Side-chain substitutions in a minibinder against a Gemella DnaD domain protein

A protein surface that mixes hydrophobic and charged side chains sets a binder two tasks: it must cover the nonpolar groups, and it must offer partners to any charges that it shields from water. The site considered here, on a DnaD N-terminal domain-containing protein from Gemella, is such a surface, built from helices and adjoining loops.

Target sequence: MININTNGLLIDTDFLMNYKKHNLSGEEALFLLQINYLTEQGKKLFSVNSFSAALDMTENEVFDKLNILLRKEVIKLSKDNRIYFTIFSNEGYYSLRELLKLVERVSSKVMTSKEIDIVTSWFDKKYTKAEIDEALSISTNINYVNGILNNKSIKEQNINYESDDNLGYDWFGR

Starting minibinder, 76 residues: SSERDRELMALLREIARAILRGESLAPFGRRADALVEREGRNDAEFRRIVREYGLDPDEVYAAILKVRAEAYKAAQ

In silico complex, binder last:
């Protein structure tokens, strides 16, 4: 009898064949795939404890491997314990620097700190290149574009984390 | 020039150390302008240096933009 296991992970063929382009060892590539699976491609919040239990690793080993992936820029961590997988995107996404440069170019001005925080929030919410390009084609006013993008997000998700602290929070503080 | 490039990377190291110590970046002021638009070789060096301090290059870039923004506001 042949059991067909439908409980699995679809792996990006380019990653599978070419992970060394990201300076990943085989062990590091496997860990990246494992945490991608465990977080449902970054949709679920993570905890080091849950990874430790699921992967039969100590919490220190989990921390060490996460730090390696962070240094190699194949993931980013949010303050609310989400993992962003920079190399598994099936949709085009801007990096934060690309996005900031794009918006500054399109708006033809030096952005204020508040505007930088607004644009950074678009990156954190994972709006696609297509969504951002469409919104920027409508207006070069950053607050107006923010309203366009947020209306799409609110309609699709009823998640409302109070974020005043996040706008003033030091992303680089550890 | 390579001397300017070395000066820019030294400035970046000062900023990275201030971030790690939780210090204000305001003293860097308009000096931060020089770090906003660097591409190619300088971008690779920027990323390498920031990673030496355990920091995310994209987030450091955003912080540098904020330093510039505050310096422009203060000049008003």
């Amino acid at each position: 009898m042949i059991n067909i296991n439908t409980n699995g992970l679809l792996i990006d063929t380019d990653f599978l064949m070419n992970y060394k382009k990201h300076n990943l060892s085989g062990e590091e590539a496997l860990f990246l795939l494992q945490i991608n699976y465990l977080t449902e491609q970054g949709k679920k919040l993570f905890s080091v404890n849950s990874f430790s239990a699921a992967l039969d690793m100590t919490e220190n080993e989990v921390f060490d491997k996460l730090n390696i992936l962070l240094r190699k820029e194949v993931i980013k961590l949010s303050k609310d314990n989400r993992i962003y997988f920079t190399i598994f995107s099936n949709e085009g996404y801007y990096s934060l620097r690309e996005l900031l440069k794009l918006v500054e170019r399109v708006s033809s001005k030096v952005m204020t700190s508040k505007e930088i925080d607004i644009v950074t929030s678009w990156f954190d919410k994972k709006y696609t290149k297509a969504e951002i390009d469409e919104a920027l084609s409508i207006s070069t006013n950053i607050n107006y574009v923010n309203g366009i993008l947020n209306n799409k997000s609110i309609k699709e998700q009823n998640i409302n984390y109070e974020s005043d602290d996040n706008l003033g929070y030091d992303w680089f503080g550890r | 020039s390579s001397e300017r490039d070395r000066e820019l990377m030294a400035l970046l190291r000062e900023i990275a150390r201030a971030i790690l110590r939780g210090e204000s970046l305001a003293p860097f002021g308009r000096r931060a302008d020089a770090l906003v638009e660097r591409e190619g070789r300088n971008d690779a060096e920027f990323r390498r240096i920031v990673r030496e301090y355990g920091l995310d290059p994209d987030e450091v870039y955003a912080a540098i933009l904020k330093v510039r923004a505050e310096a422009y506001k203060a000049a008003q």

All structures and outcomes described here come from computational predictions of the interface, not from measurements. Each design is compared with the parent, meaning the best design so far, and every substitution is in the binder.

Design 1. Y61E replaces a tyrosine in binder helix 4 with glutamate. The starting design cannot be placed reliably on the target, so Tyr61 has no assignable contacts. The prediction is a regression from the parent. The variant's placement is also uncertain. Losing a large aromatic surface may be the cost, but no contact confirms this.

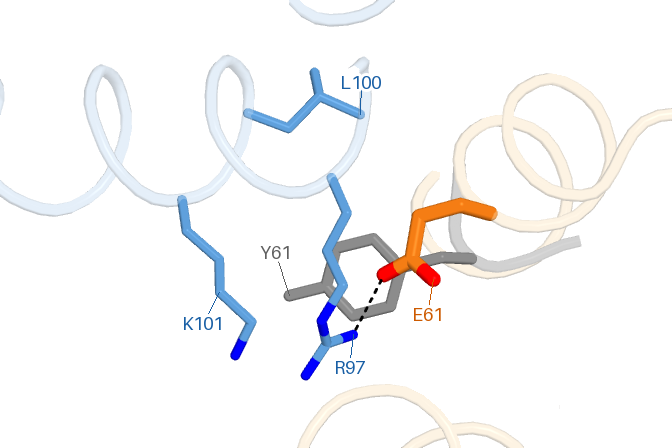
Y61E beside target Arg97, Leu100 and Lys101, with the old side chain in gray, the new one in orange and target residues in blue. Each close-up shows one of several predicted models, with close polar atoms joined by dashes; the text counts only contacts that most of the models share.

Design 2. D58W puts bulky tryptophan in place of a small helix 4 aspartate whose partners are undetermined. Following this substitution, the complex is predicted to be less stable. No dependable binding geometry emerges, so either the added bulk or the lost negative charge could be responsible.

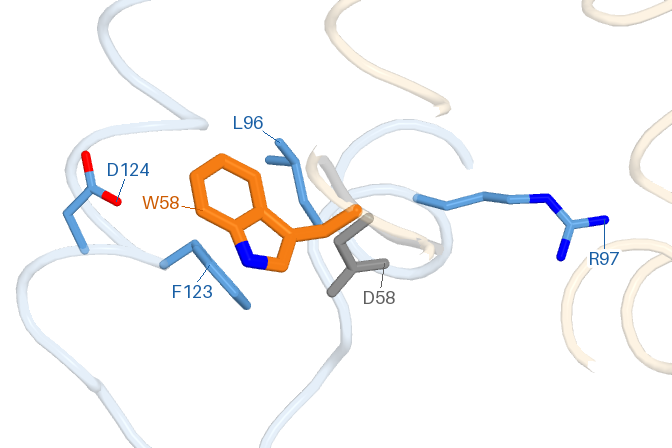
D58W with target Leu96, Arg97, Phe123 and Asp124, the old binder overlaid on the new pose.

Design 3. D58L exchanges the same aspartate for leucine, which is similarly branched but nonpolar. The modelled binding is probably looser than the parent's. Contacts again cannot be assigned, but leucine is much smaller than tryptophan, which makes bulk alone a less likely explanation.

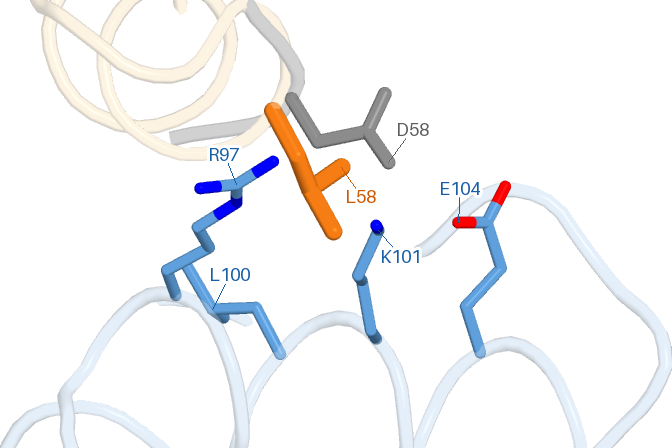
D58L with target Arg97, Leu100, Lys101 and Glu104, the old binder overlaid on the new pose.

Design 4. D58Q replaces that aspartate with glutamine, a polar but neutral residue. Of the two designs, the parent is the better predicted binder, and the variant has no trustworthy placement. Tryptophan, leucine and glutamine all remove the carboxylate, which suggests that the negative charge matters here.

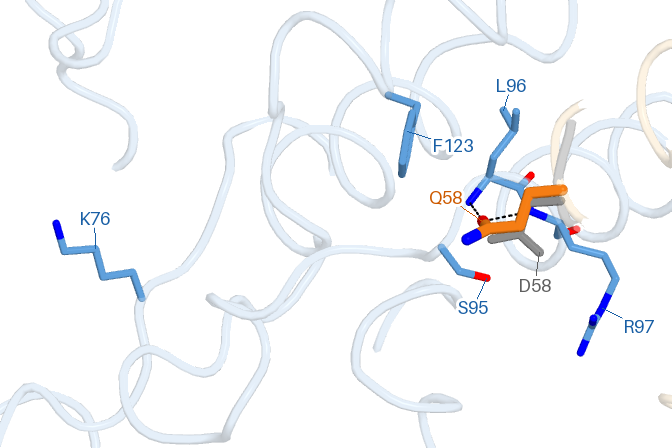
D58Q near target Lys76, Ser95, Leu96, Arg97 and Phe123.

Design 5. K66S shortens a helix 4 lysine, whose contacts in the parent are unknown, to serine. The computed result is a step back from the parent. The binding mode stays unresolved. Serine gives up both a positive charge and a long hydrocarbon stem, and either loss might count.

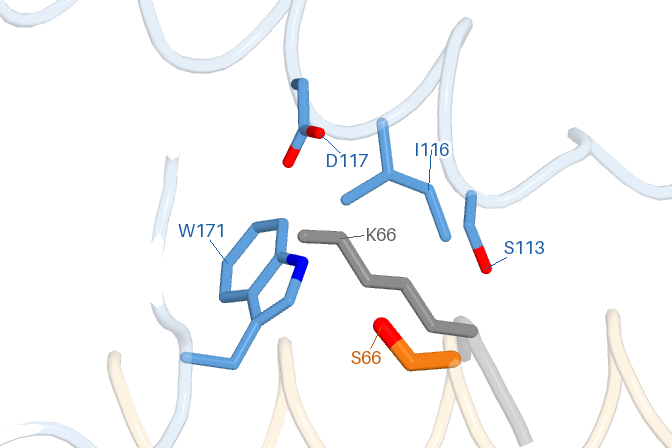
K66S near target Ser113, Ile116, Asp117 and Trp171.

Design 6. Y61S returns to binder Tyr61, keeping a hydroxyl group while removing the ring. With this substitution, the complex is expected to be less stable. There are no reliable contacts to interpret, though a hydroxyl on a short side chain appears not to stand in for tyrosine.

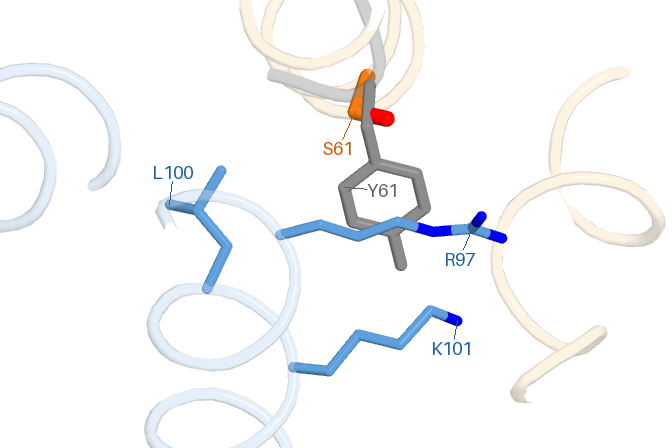
Y61S beside target Arg97, Leu100 and Lys101.

Design 7. Y61D replaces the same tyrosine with short, acidic aspartate. The prediction points to probably looser binding than the parent's, and the variant's position on the target remains in doubt. Glutamate, serine and aspartate together suggest that smaller polar side chains suit this position poorly.

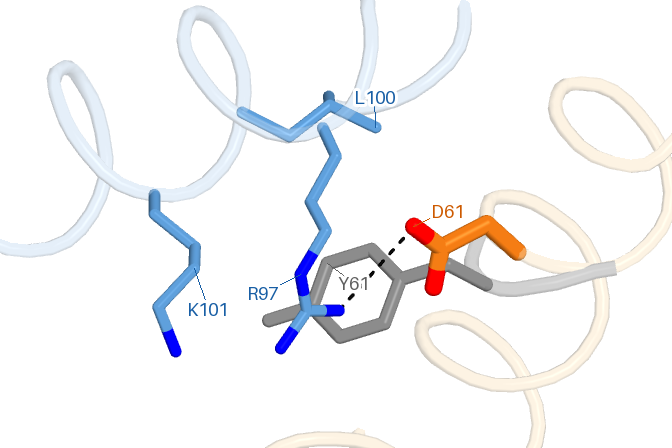
Y61D beside target Arg97, Leu100 and Lys101.

Design 8. R68E reverses the charge of a helix 4 arginine that has no established partner in the parent. Between parent and variant, the prediction favors the parent. A preference for positive charge is plausible, but the modelled complex is too uncertain to show a particular repulsion.

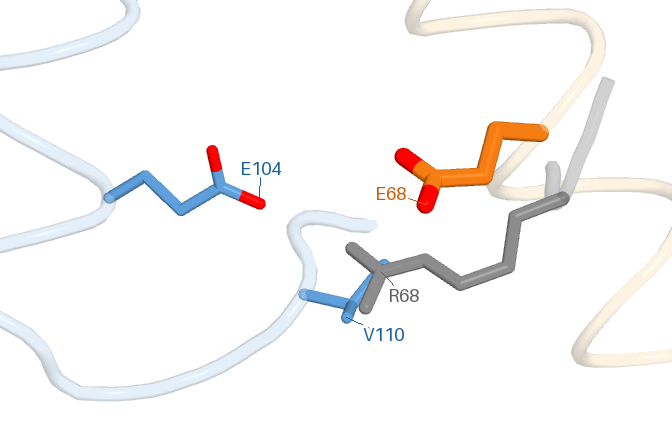
R68E near target Glu104 and Val110.

Design 9. R68V swaps that arginine for small, nonpolar valine. This is a predicted regression, again without a dependable placement, so the starting design remains the parent. Valine and glutamate both lack arginine's reach and positive charge, which may be their shared weakness.

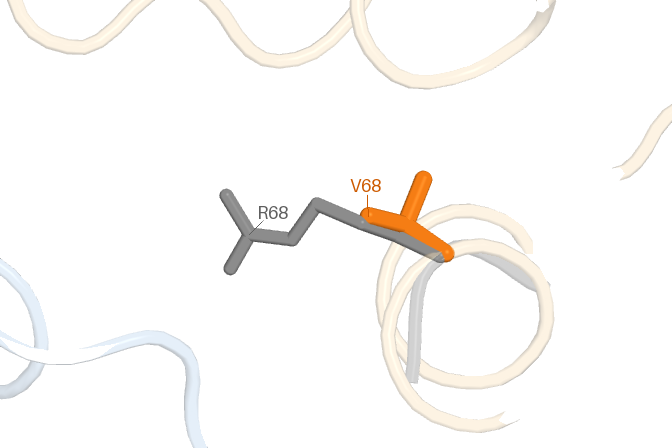
R68V with the old binder overlaid on the new pose and no target residue near enough to draw.

Design 10. E59D shortens an acidic side chain in helix 4 by one methylene group. The contacts of Glu59 in the parent are undefined. Following this substitution, the complex is predicted to be more stable, and E59D is carried forward. The binder can now be placed with confidence, yet Asp59 makes no persistent contact with the target. The contacts therefore do not explain the gain, although an indirect effect on the binder's own helix is possible.

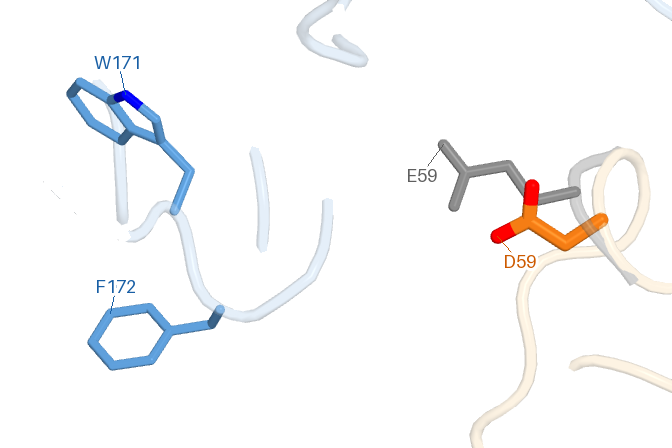
E59D shown with target Trp171 and Phe172.

Design 11. K66G removes the side chain of binder Lys66, which in the new parent lies against target Ser113 and Ile116 and forms a salt bridge with target Asp117. The modelled binding is probably far looser than the parent's, and the binder no longer has a reliable placement. Glycine, like serine earlier, supplies neither the stem for packing nor the charge for pairing. Its flexibility may also weaken helix 4.

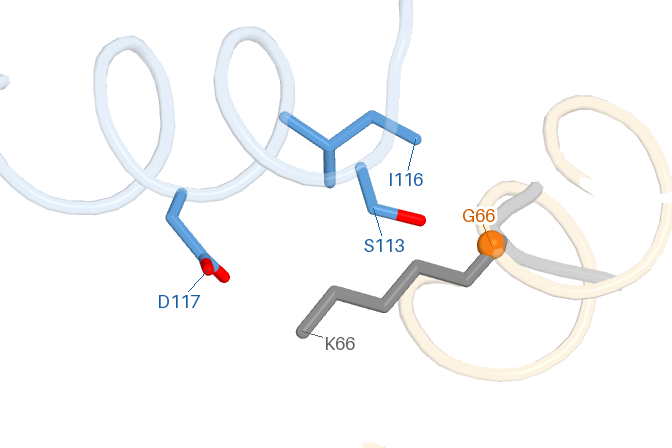
K66G with target Ser113, Ile116 and Asp117, the variant overlaid on the earlier design's pose.

Design 12. R47E reverses a charge in binder helix 3, where Arg47 has no lasting contact with the target. Of the two designs, the variant is by far the better predicted binder, and R47E joins E59D in the parent. Glu47 rests against target Arg97 and forms a salt bridge with it. The likely reason for the gain is that a like charge near this arginine has become a complementary one.

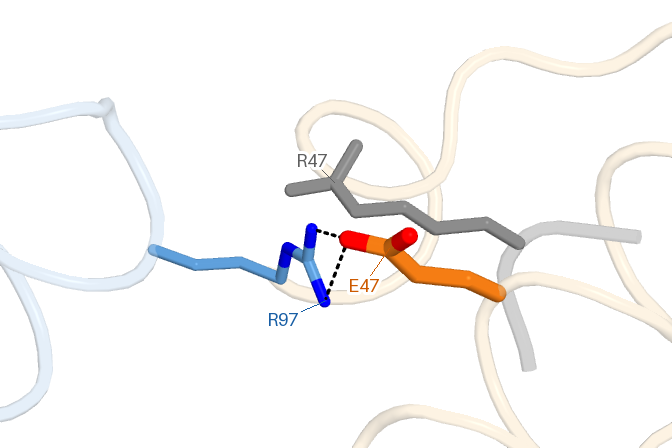
R47E beside target Arg97.

Design 13. E39I puts isoleucine into binder helix 2. The outgoing Glu39 forms salt bridges with target Arg97 and Lys101, and also meets Lys101 through packing and a backbone hydrogen bond. The prediction is an improvement on the parent, so E39I is kept. Ile39 only grazes Lys101, and binder Glu47 loses its packing against Arg97 while retaining the salt bridge. These losses do not account for the improvement. Exposed salt bridges often contribute little net stability, which may be why those of Glu39 can be spared.

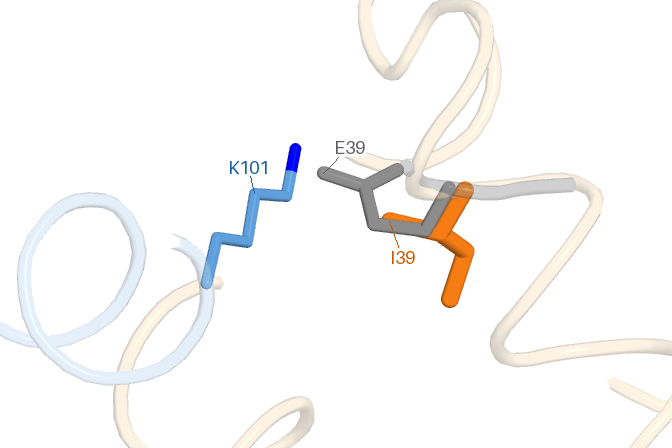
E39I with target Lys101, the old binder overlaid on the new pose.

Design 14. A69H introduces an imidazole ring in helix 4, where binder Ala69 sits against target Thr112. After this substitution, the complex is predicted to be far less stable, and alanine stays. His69 reaches target Val110 and Met111 as well as Thr112. Binder Lys66 gains contact with target Ser113, but binder Glu70 loses its hydrogen bond to that serine. The ring probably crowds a close approach to the target loop, so touching more residues need not mean fitting better.

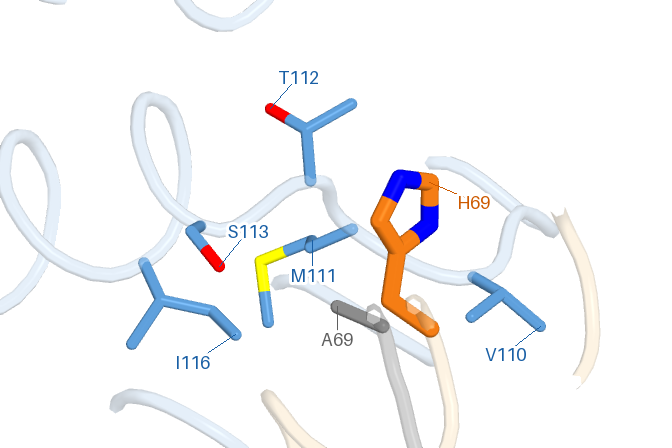
A69H near target Val110, Met111, Thr112, Ser113 and Ile116.

Design 15. A75L enlarges an alanine near the end of helix 4 that does not consistently touch the target. In predicted binding, the variant is probably indistinguishable from the parent, and it is not carried forward. Leu75 finds no regular partner either, so its extra hydrophobic surface presumably goes unused.

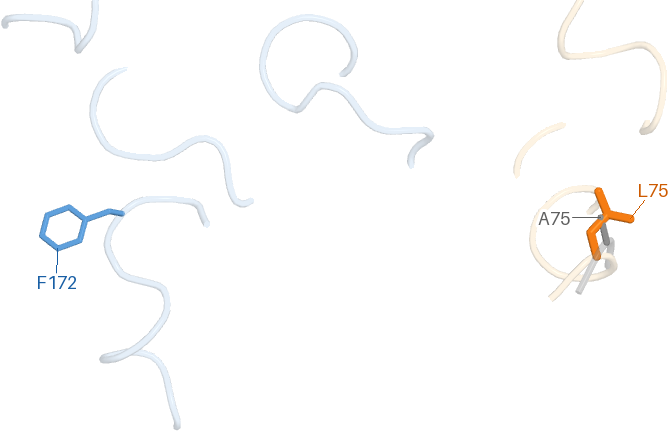
A75L shown with target Phe172.

Design 16. Y61F removes only the hydroxyl of binder Tyr61, which in this parent nestles against target Arg97, Leu100 and Lys101. Of the pair, the parent is expected to bind better, and tyrosine is retained. Phe61 touches the same residues, but the binder shifts on the target. The contacts give no specific role to the hydroxyl. Taken with the glutamate, serine and aspartate variants, however, the result suggests that ring and hydroxyl are both useful.

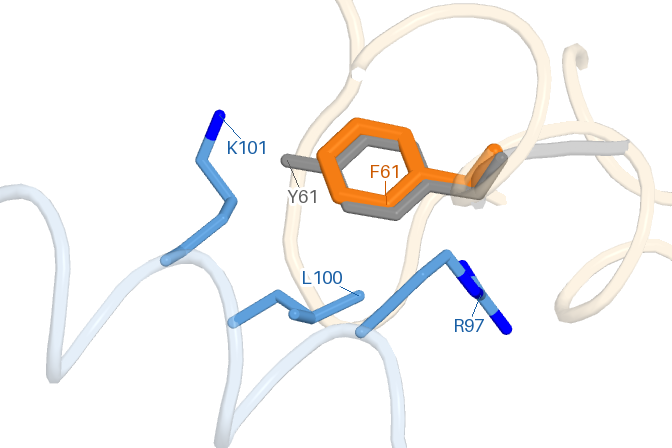
Y61F with target Arg97, Leu100 and Lys101, the old binder overlaid on the new pose.

The best design overall is design 13, which carries E39I, R47E and E59D. It is predicted to bind far better than the starting design, and its interface is modelled with confidence.

Final sequence: SSERDRELMALLREIARAILRGESLAPFGRRADALVERIGRNDAEFERIVREYGLDPDDVYAAILKVRAEAYKAAQ

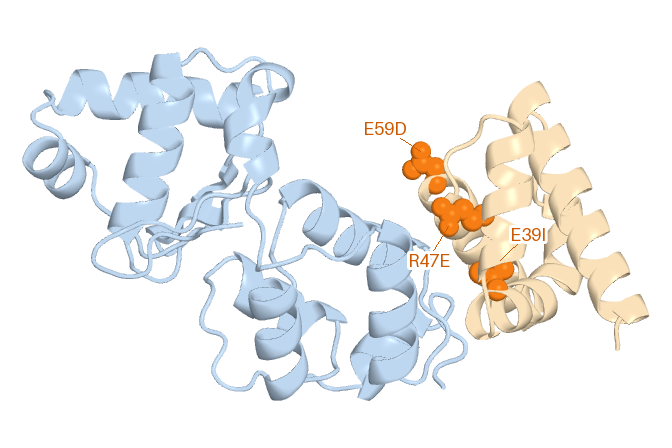
The whole final complex, with the target in pale blue, the binder in pale orange and side chains that differ from the start as orange spheres.

The predictions favor a binder that presents acidic side chains to the target's basic patch. Binder Asp43, Glu47 and Asp58 all form salt bridges with target Arg97. Asp43 also pairs with target Lys101, and Asp58 lies against target Leu96. The target's acidic residues call for long basic partners, with binder Lys66 meeting target Asp117 and binder Arg68 meeting target Glu104.

Helix 4 supplies the packing. The predictions favor tyrosine at position 61, against target Arg97, Leu100 and Lys101, and a small side chain at 69, against target Thr112. Binder Leu65 covers target Leu100 and Ile116, and binder Lys66 also leans on Ile116. Binder Arg68 and Tyr72 contact target Val110, while binder Glu70 hydrogen-bonds to target Ser113. The roles of Asp43, Leu65, Glu70 and Tyr72 rest on the modelled structure, since none is substituted here.

Aspartate at binder position 59 and isoleucine at 39 are also favored, for reasons the contacts leave open, whereas leucine at 75 offers no evident benefit. The changes that the predictions argue against are neutralizing Asp58, replacing Tyr61 even with phenylalanine, shortening Lys66, removing the positive charge of Arg68, putting arginine at 47, and crowding position 69 with a ring.